A helical minibinder against a clostridial response regulator

The surface covered by this binder combines a hydrophobic stretch of helix and strand with loops bearing aromatic and acidic side chains. It belongs to a LytR/AlgR family response regulator transcription factor from Clostridium, and the sequence shown may be a single domain of that protein. Every structure and effect on binding described here is computed by a predictive model, not measured.

Target sequence: MYSILIVEDDSVQSTILKTMLESLDFQLNIYKATNELEALNILNKNNIDLFFMDIDLGSSSGLELAFKIRKDPKYEFSWIIFLTTHMQYITQAFKEIHCYDYILKPYDKNEVLDIH

Starting binder, 94 residues: MSELEAYVERKAAYLGRRVLPRLREIRDDPSLSKEEKLKAVQEAYERAERALPVFVFFIEKLGKLFGLKGEFDPEEIEERFRELFRRFLEEEFQ

Computed backbone of the complex, before any changes:
């Protein structure tokens, strides 16, 4: 069983992602946070195997949260997948956080694709 | 190679490029005994090895869900990762 943390301030988007992950025929424990403080509280109480994280969390930054997560040795090599409509942040994420993938947030269903 | 295989290989390579520098930092840490270095190197490798099956499983499923085509052999990816660690121990750690 794997534990996943979704950090996304738009509850519709986080629910869509959760539903997609639950459609994978596999036992998952999915946590949702809408901001950095909630995410850090979840991390204090739980071990997370995989992160899905919006770069833009409204009043805070998913990139800043990813930096904080990486400072914990437990999460040094954990997978962080960014959810973004902001192409300019991809280079920063590769250079500074060593993220492993991005998913562009869809403005329609056919545009949800990984970026290489 | 297929889209899915190329994608998986690229992401596994990113993991490898993060692991080796960390192992070398432990090897070169003057505050650690040789025994402490070996234990810390093994622990760091184990954290990275634990992350790889999560990646291989989820990226395959998500990739297919999002339309990436092709197949890959998870055992080949994991074997190459184990070889990376074995070579470090044999060639760089001693």
């Amino acid at each position: 069983m794997y534990s996943i943390l979704i950090v996304e301030d738009d509850s519709v988007q986080s629910t869509i992602l959760k539903t997609m992950l639950e459609s994978l025929d596999f036992q998952l424990n999915i946590y949702k946070a809408t901001n950095e403080l909630e995410a850090l509280n979840i991390l204090n109480k739980n071990n997370i195997d995989l992160f899905f994280m919006d770069i833009d969390l409204g009043s805070s930054s998913g990139l800043e949260l990813a930096f904080k997560i990486r400072k914990d040795p437990k999460y040094e090599f954990s997978w962080i997948i960014f959810l973004t409509t902001h192409m300019q942040y991809i280079t920063q994420a590769f250079k500074e956080i060593h993220c492993y993938d991005y998913i562009l947030k869809p403005y329609d269903k056919n545009e949800v694709l990984d970026i290489h | 190679m297929s889209e899915l295989e190329a994608y998986v290989e690229r992401k596994a390579a990113y993991l490898g490029r993060r692991v080796l520098p960390r192992l070398r930092e432990i090897r070169d840490d003057p505050s650690l005994s040789k025994e402490e270095k070996l234990k810390a190197v093994q622990e760091a490798y184990e954290r990275a090895e634990r992350a790889l099956p999560v990646f291989v499983f989820f990226i395959e499923k998500l990739g297919k869900l999002f339309g990436l085509k092709g197949e890959f052999d998870p055992e080949e990816i994991e074997e190459r990762f184990r070889e990376l660690f074995r070579r470090f121990l044999e060639e760089e750690f001693q």

At the outset, the binder's first helix lies along the target's Glu76, Phe77, Tyr100 and Asp101. Its second helix runs from Phe77 past Trp79 to Leu24 and Met20. Each round alters the best design so far, called the template, and is compared with it. Substitutions always refer to binder residues.

The first round changes Phe55 to Leu and Phe93 to Leu, and the variant ranks higher. Leucine at 55 keeps the contact with the target's Trp79, while position 93, in the third helix, has no lasting target contact in either form. The contacts do not explain the gain or show which substitution supplies it. Both enter the template.

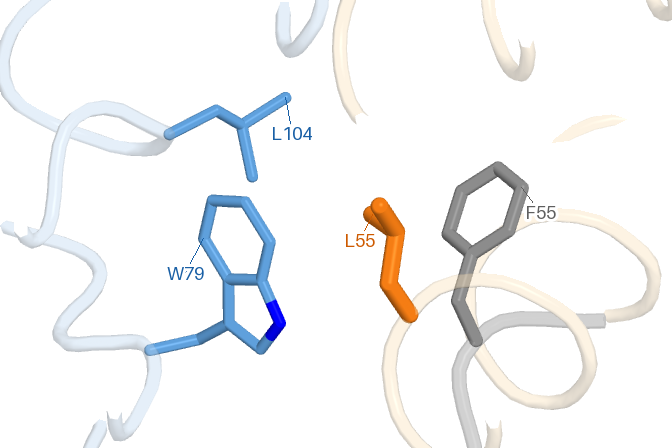
Phe55 to Leu near the target's Trp79 and Leu104, with the old side chain gray, the new one orange and target residues blue. Dashes in these pictures mark polar contacts in a single prediction; the text follows the consensus of the predictions, so the two can differ.

With Arg47 to Thr, computed binding goes down. The arginine forms a salt bridge with the target's Glu76, hydrogen-bonds to the backbone of Pro73 and rests against Phe77. Threonine retains only the Phe77 contact, probably because it is too short and lacks the charge for the others. Arg47 stays.

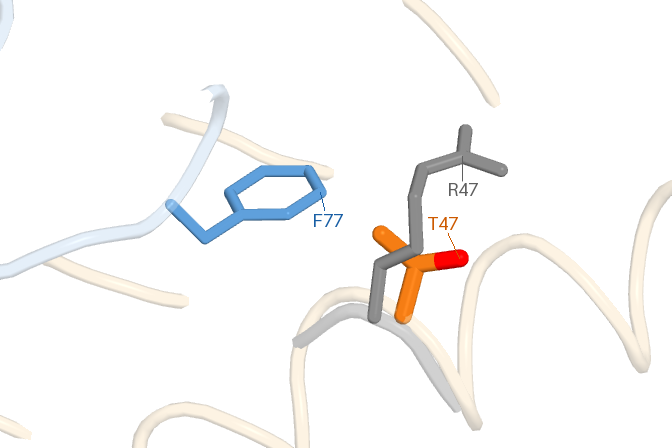
Arg47 to Thr beside the target's Phe77, with the old binder overlaid on the new pose.

Leu62 to Phe leaves the ranking about level. The leucine only grazes the target's Leu24, whereas the ring reaches Leu21 and Phe52. However, the binder shifts and its Leu15 loses the target's Phe77, among other changes, so gains and losses may cancel. The template keeps leucine.

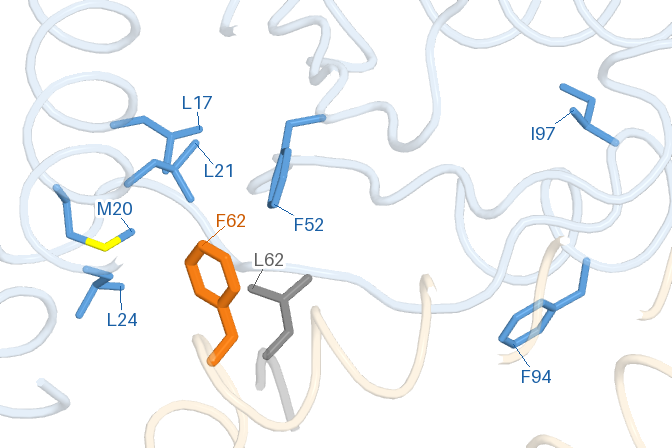
Leu62 to Phe among the target's Leu17, Met20, Leu21, Leu24 and Phe52.

Arg10 to Phe together with Phe58 to Lys underperforms badly in silico. Position 10 makes no persistent contact before or after. Phe58 lies against the target's Leu50 and Phe52, while the lysine, in a shifted pose, pairs with Asp101 instead. A salt bridge seems a poor exchange for that hydrophobic packing, although the round does not separate the substitutions. Both are dropped.

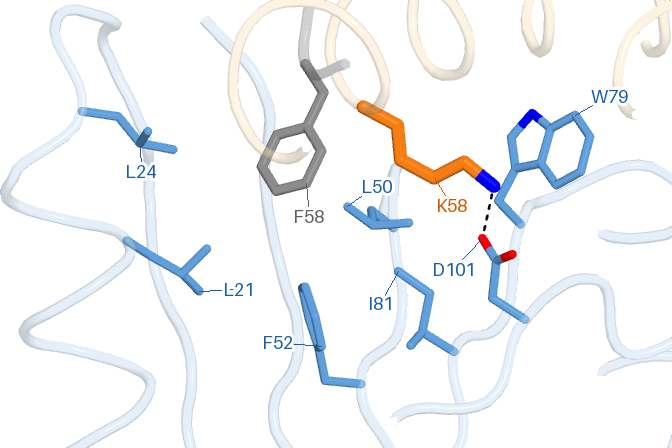
Phe58 to Lys with the target's Leu50, Phe52, Trp79 and Asp101.

Changing Lys61 to Gln produces a design that ranks lower. The lysine lies across the target's Leu24 and Phe26, and glutamine reaches only Leu24. Lysine's long hydrocarbon stem may be useful here as a packing surface, and it is retained.

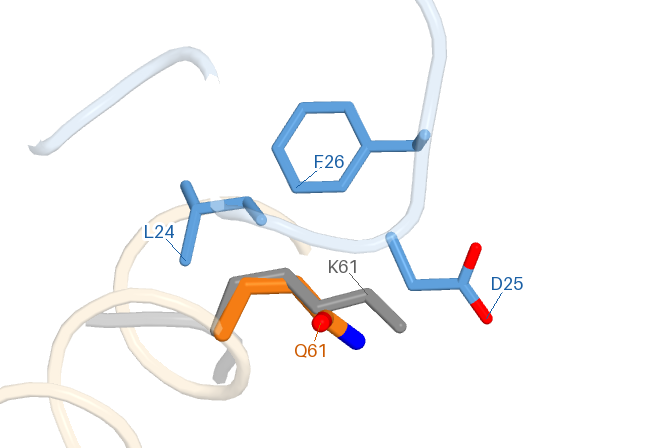
Lys61 to Gln next to the target's Leu24, Asp25 and Phe26.

The next round combines Leu55 to Phe, a reversion, with Leu62 to Phe, and it outperforms the template in silico. The binder settles differently: Phe55 touches the target's Ile81 and Tyr100 as well as Trp79, and Phe62 moves onto Met20. The binder's Ala48 and Arg50 gain hydrogen bonds to the backbone at Trp79 and Met1, respectively. Since Phe62 alone was neutral and the first round improved while removing Phe55, the rings may depend on each other. Both are carried forward.

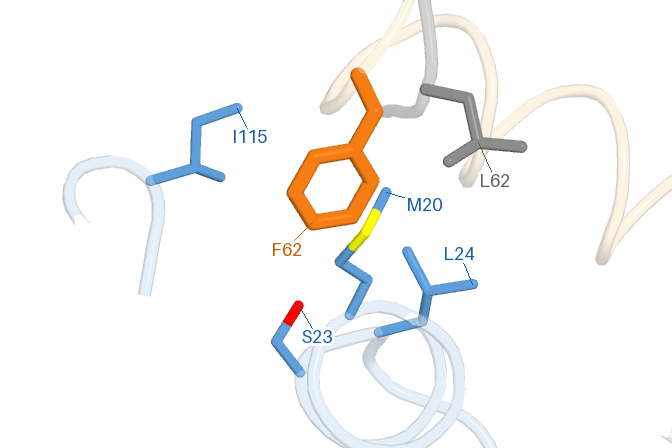
Leu62 to Phe near the target's Met20, Ser23, Leu24 and Ile115, with the old binder overlaid on the new pose.

Computed binding falls steeply with Val54 to Ala and Phe62 to Leu. Valine spans the target's Tyr2 and Phe26, but alanine keeps only Tyr2, and residue 62 leaves Met20 for Phe52. The pose moves, undoing the newly gained backbone hydrogen bonds. Lost hydrophobic bulk at either position could be responsible, and the pair is discarded.

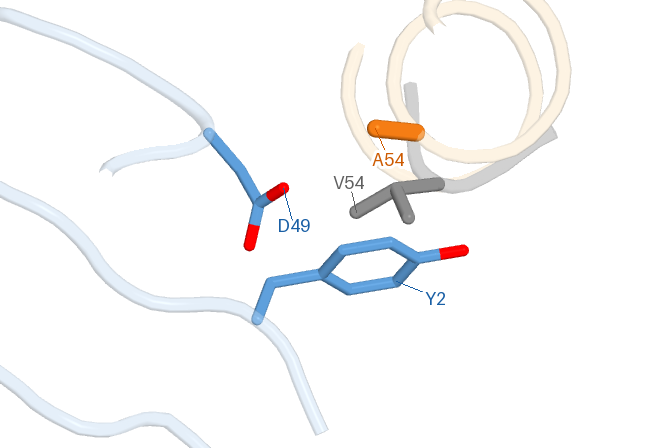
Val54 to Ala beside the target's Tyr2 and Asp49, with the old binder overlaid on the new pose.

A variant with Tyr14 to Leu and Ala48 to Val ranks below the template. Tyr14 sits against the target's His98 and hydrogen-bonds to the backbone of Phe94 and Cys99, whereas leucine has no hydroxyl and only touches Phe94. Val48 adds contact with Phe77, but the binder shifts and its Arg47 parts from Glu76. Either substitution may account for the decline, and neither is kept.

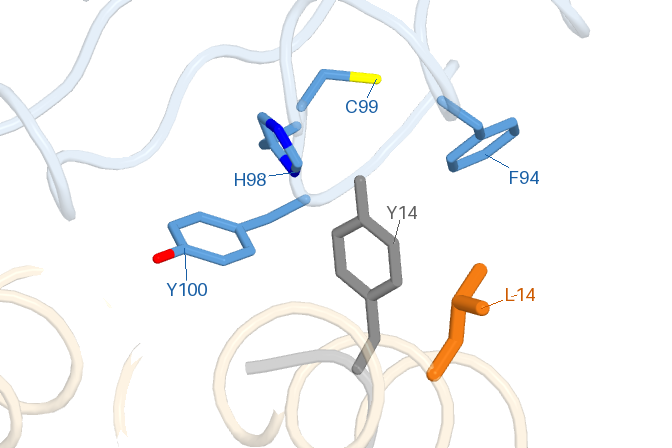
Tyr14 to Leu with the target's Phe94, His98, Cys99 and Tyr100.

Leu65 to Phe underperforms in silico. The leucine just brushes the target's Met20, and the larger ring finds no stable partner. The pose also changes, costing the binder's Ala48 its hydrogen bond to Trp79. Extra hydrophobic bulk appears to offer nothing here, so the template stands.

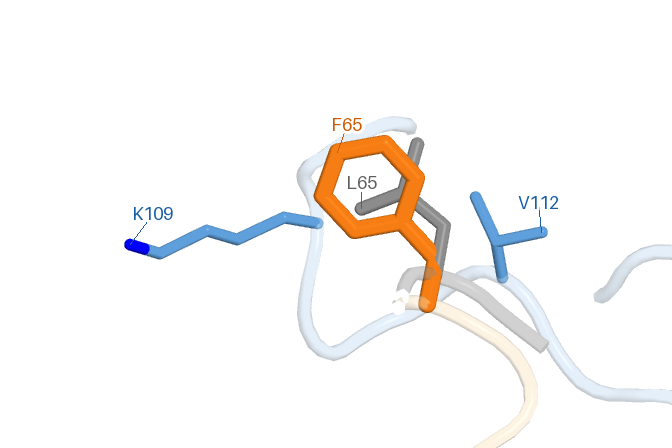
Leu65 to Phe near the target's Lys109 and Val112, with the old binder overlaid on the new pose.

When Arg22 to Lys accompanies Phe58 to Met, the design ranks far lower. Arg22 pairs with the target's Glu76 and leans on Phe77, and lysine holds neither despite its like charge. Phe58 by now nestles among the target's Leu17, Met20, Leu21, Leu24 and Phe52, while methionine ends up at Leu50 and Ile81 as the binder moves. Both substitutions look conservative, yet each gives up its original contacts. Their shares of the loss are unknown, and both are rejected.

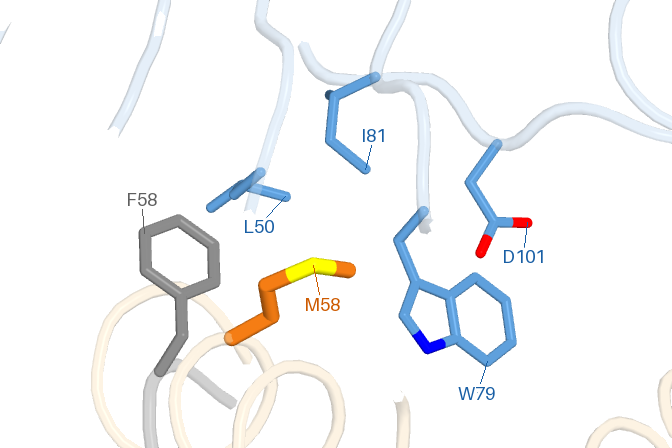
Phe58 to Met with the target's Leu50, Trp79, Ile81 and Asp101, with the old binder overlaid on the new pose.

Ala48 to Lys sends computed binding down. The backbone hydrogen bond to the target's Trp79 survives, and the lysine gains a salt bridge with Asp101, but it also approaches the positive Arg70. In the altered pose, the binder's Arg47 loses Glu76 and Phe77. Repulsion and crowding plausibly outweigh the new ion pair, and alanine remains.

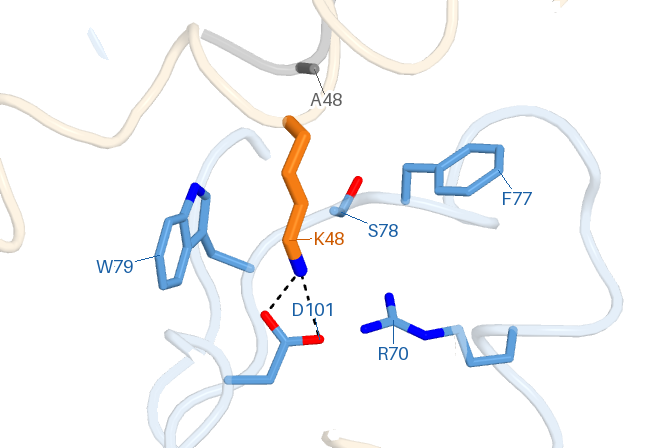
Ala48 to Lys among the target's Arg70, Phe77, Trp79 and Asp101.

Arg47 to Phe, paired with Phe81 to Trp, ranks much lower. Phe47 lies along the target's Lys74, Tyr75 and Ser78 but cannot form the salt bridge to Glu76. In the third helix, Phe81 meets the target's Trp79 and Tyr100, contacts that the bulkier tryptophan fails to maintain. Both losses may contribute, and the template is unchanged.

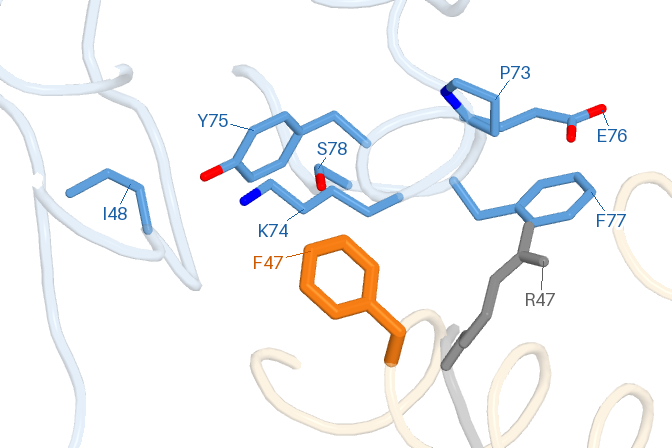
Arg47 to Phe beside the target's loop from Pro73 to Ser78.

The combination of Arg47 to Tyr and Ala51 to Glu underperforms by a wide margin in silico. The binder cannot be placed reliably, so its new contacts are unknown. In the template, Ala51 fits against the target's Leu50 and Trp79, where a larger, charged group would probably be unwelcome, and tyrosine cannot replace the charge of Arg47. Neither substitution is adopted.

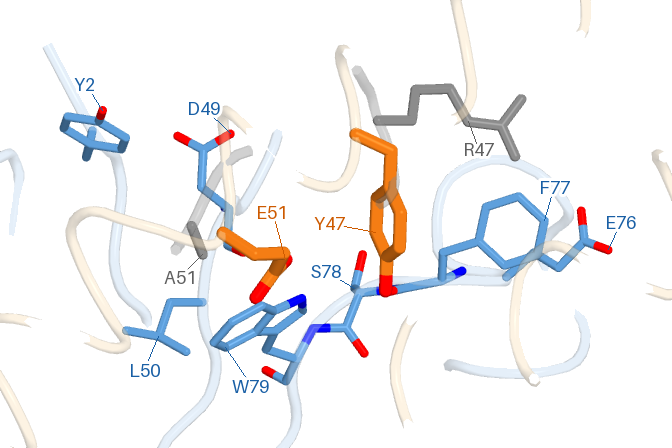
Ala51 to Glu and Arg47 to Tyr near the target's Leu50, Glu76, Phe77 and Trp79, with the variant overlaid on the earlier pose.

With Leu65 to Lys, computed binding goes up. Residue 65 remains marginal, trading a glancing contact with the target's Met20 for one with Ile115. Elsewhere, the binder's Val54, Phe55 and Phe66 gain contacts with Leu50, Asp101 and Met20, respectively. The direct contacts explain little, but given the result with phenylalanine, this may be an exposed edge better suited to a flexible, polar residue. Lys65 joins the template.

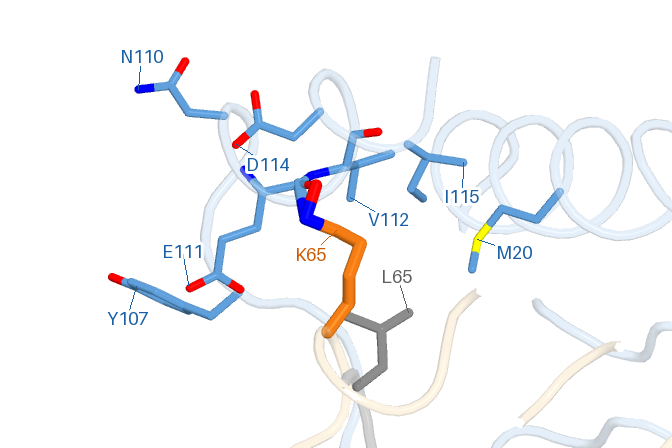
Leu65 to Lys near the target's Met20, Glu111, Asp114 and Ile115.

Gly16 to Ser with Arg47 to Tyr ranks lower. Position 16 forms no lasting target contact either way. Tyr47 keeps Phe77 and hydrogen-bonds to the target backbone at Lys74, Glu76 and Phe77, but the salt bridge is gone. That loss is the likelier cause, though it is not isolated, and the variant is set aside.

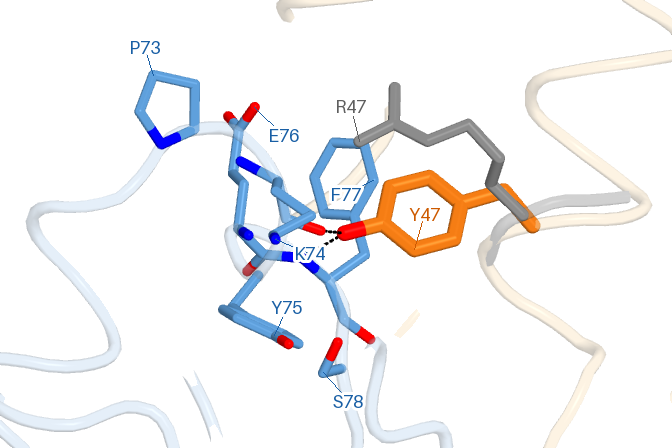
Arg47 to Tyr with the target's Pro73, Lys74, Glu76 and Phe77.

Computed binding also drops when Arg47 to Tyr is joined by Lys61 to Gln. Tyrosine hydrogen-bonds to the target's Ser78 and the Lys74 backbone, again without the Glu76 ion pair. Gln61 preserves contacts with Ser23 and Leu24 but loses lysine's hydrogen bond to the Ser23 backbone. Earlier results make both substitutions suspect, and neither is taken up.

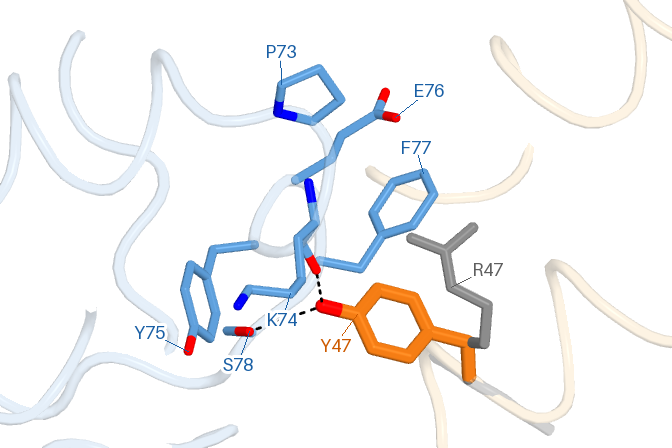
Arg47 to Tyr with the target's Lys74, Glu76, Phe77 and Ser78.

The best design is therefore the template carrying Leu62 to Phe, Leu65 to Lys and Phe93 to Leu, with Phe55 restored. It ranks far higher than the starting binder, and its interface is predicted with confidence.

Final binder: MSELEAYVERKAAYLGRRVLPRLREIRDDPSLSKEEKLKAVQEAYERAERALPVFVFFIEKFGKKFGLKGEFDPEEIEERFRELFRRFLEEELQ

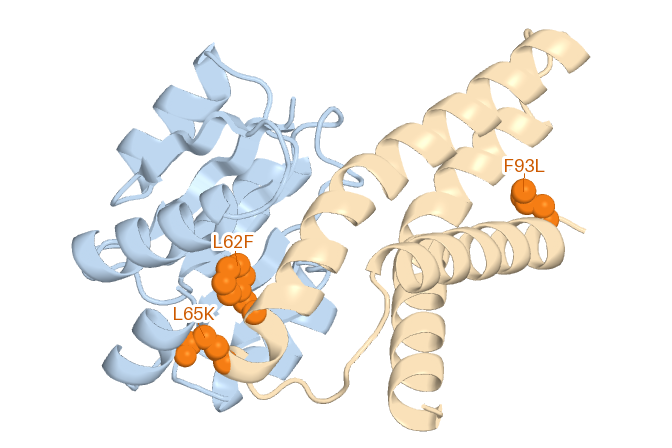
The final complex, with the target pale blue, the binder pale orange and side chains that differ from the start shown as orange spheres.

For this target, the predictions favor a hydrophobic second helix anchored by polar contacts to the loops. Binder Phe58 occupies the patch between the target's Leu17, Leu21, Leu24 and Phe52, with Phe62 and Phe66 on Met20. Val54 covers Tyr2 and Phe26, while Phe55 and Phe81 meet Trp79. Arginines at 22 and 47 suit the target's Glu76 and Phe77, and Tyr14 supplies hydrogen bonds to the backbone of Phe94 and Cys99. Alanine is preferred at 48 and 51, close to Trp79, and lysine at 61 and 65.

The predictions disfavor uncharged replacements for Arg47, a positive side chain at 48 near the target's Arg70, glutamine at 61 and an aromatic ring at 65. They also caution against shrinking Val54, replacing Phe58, enlarging Phe81 or charging position 51, although that evidence comes only from paired substitutions.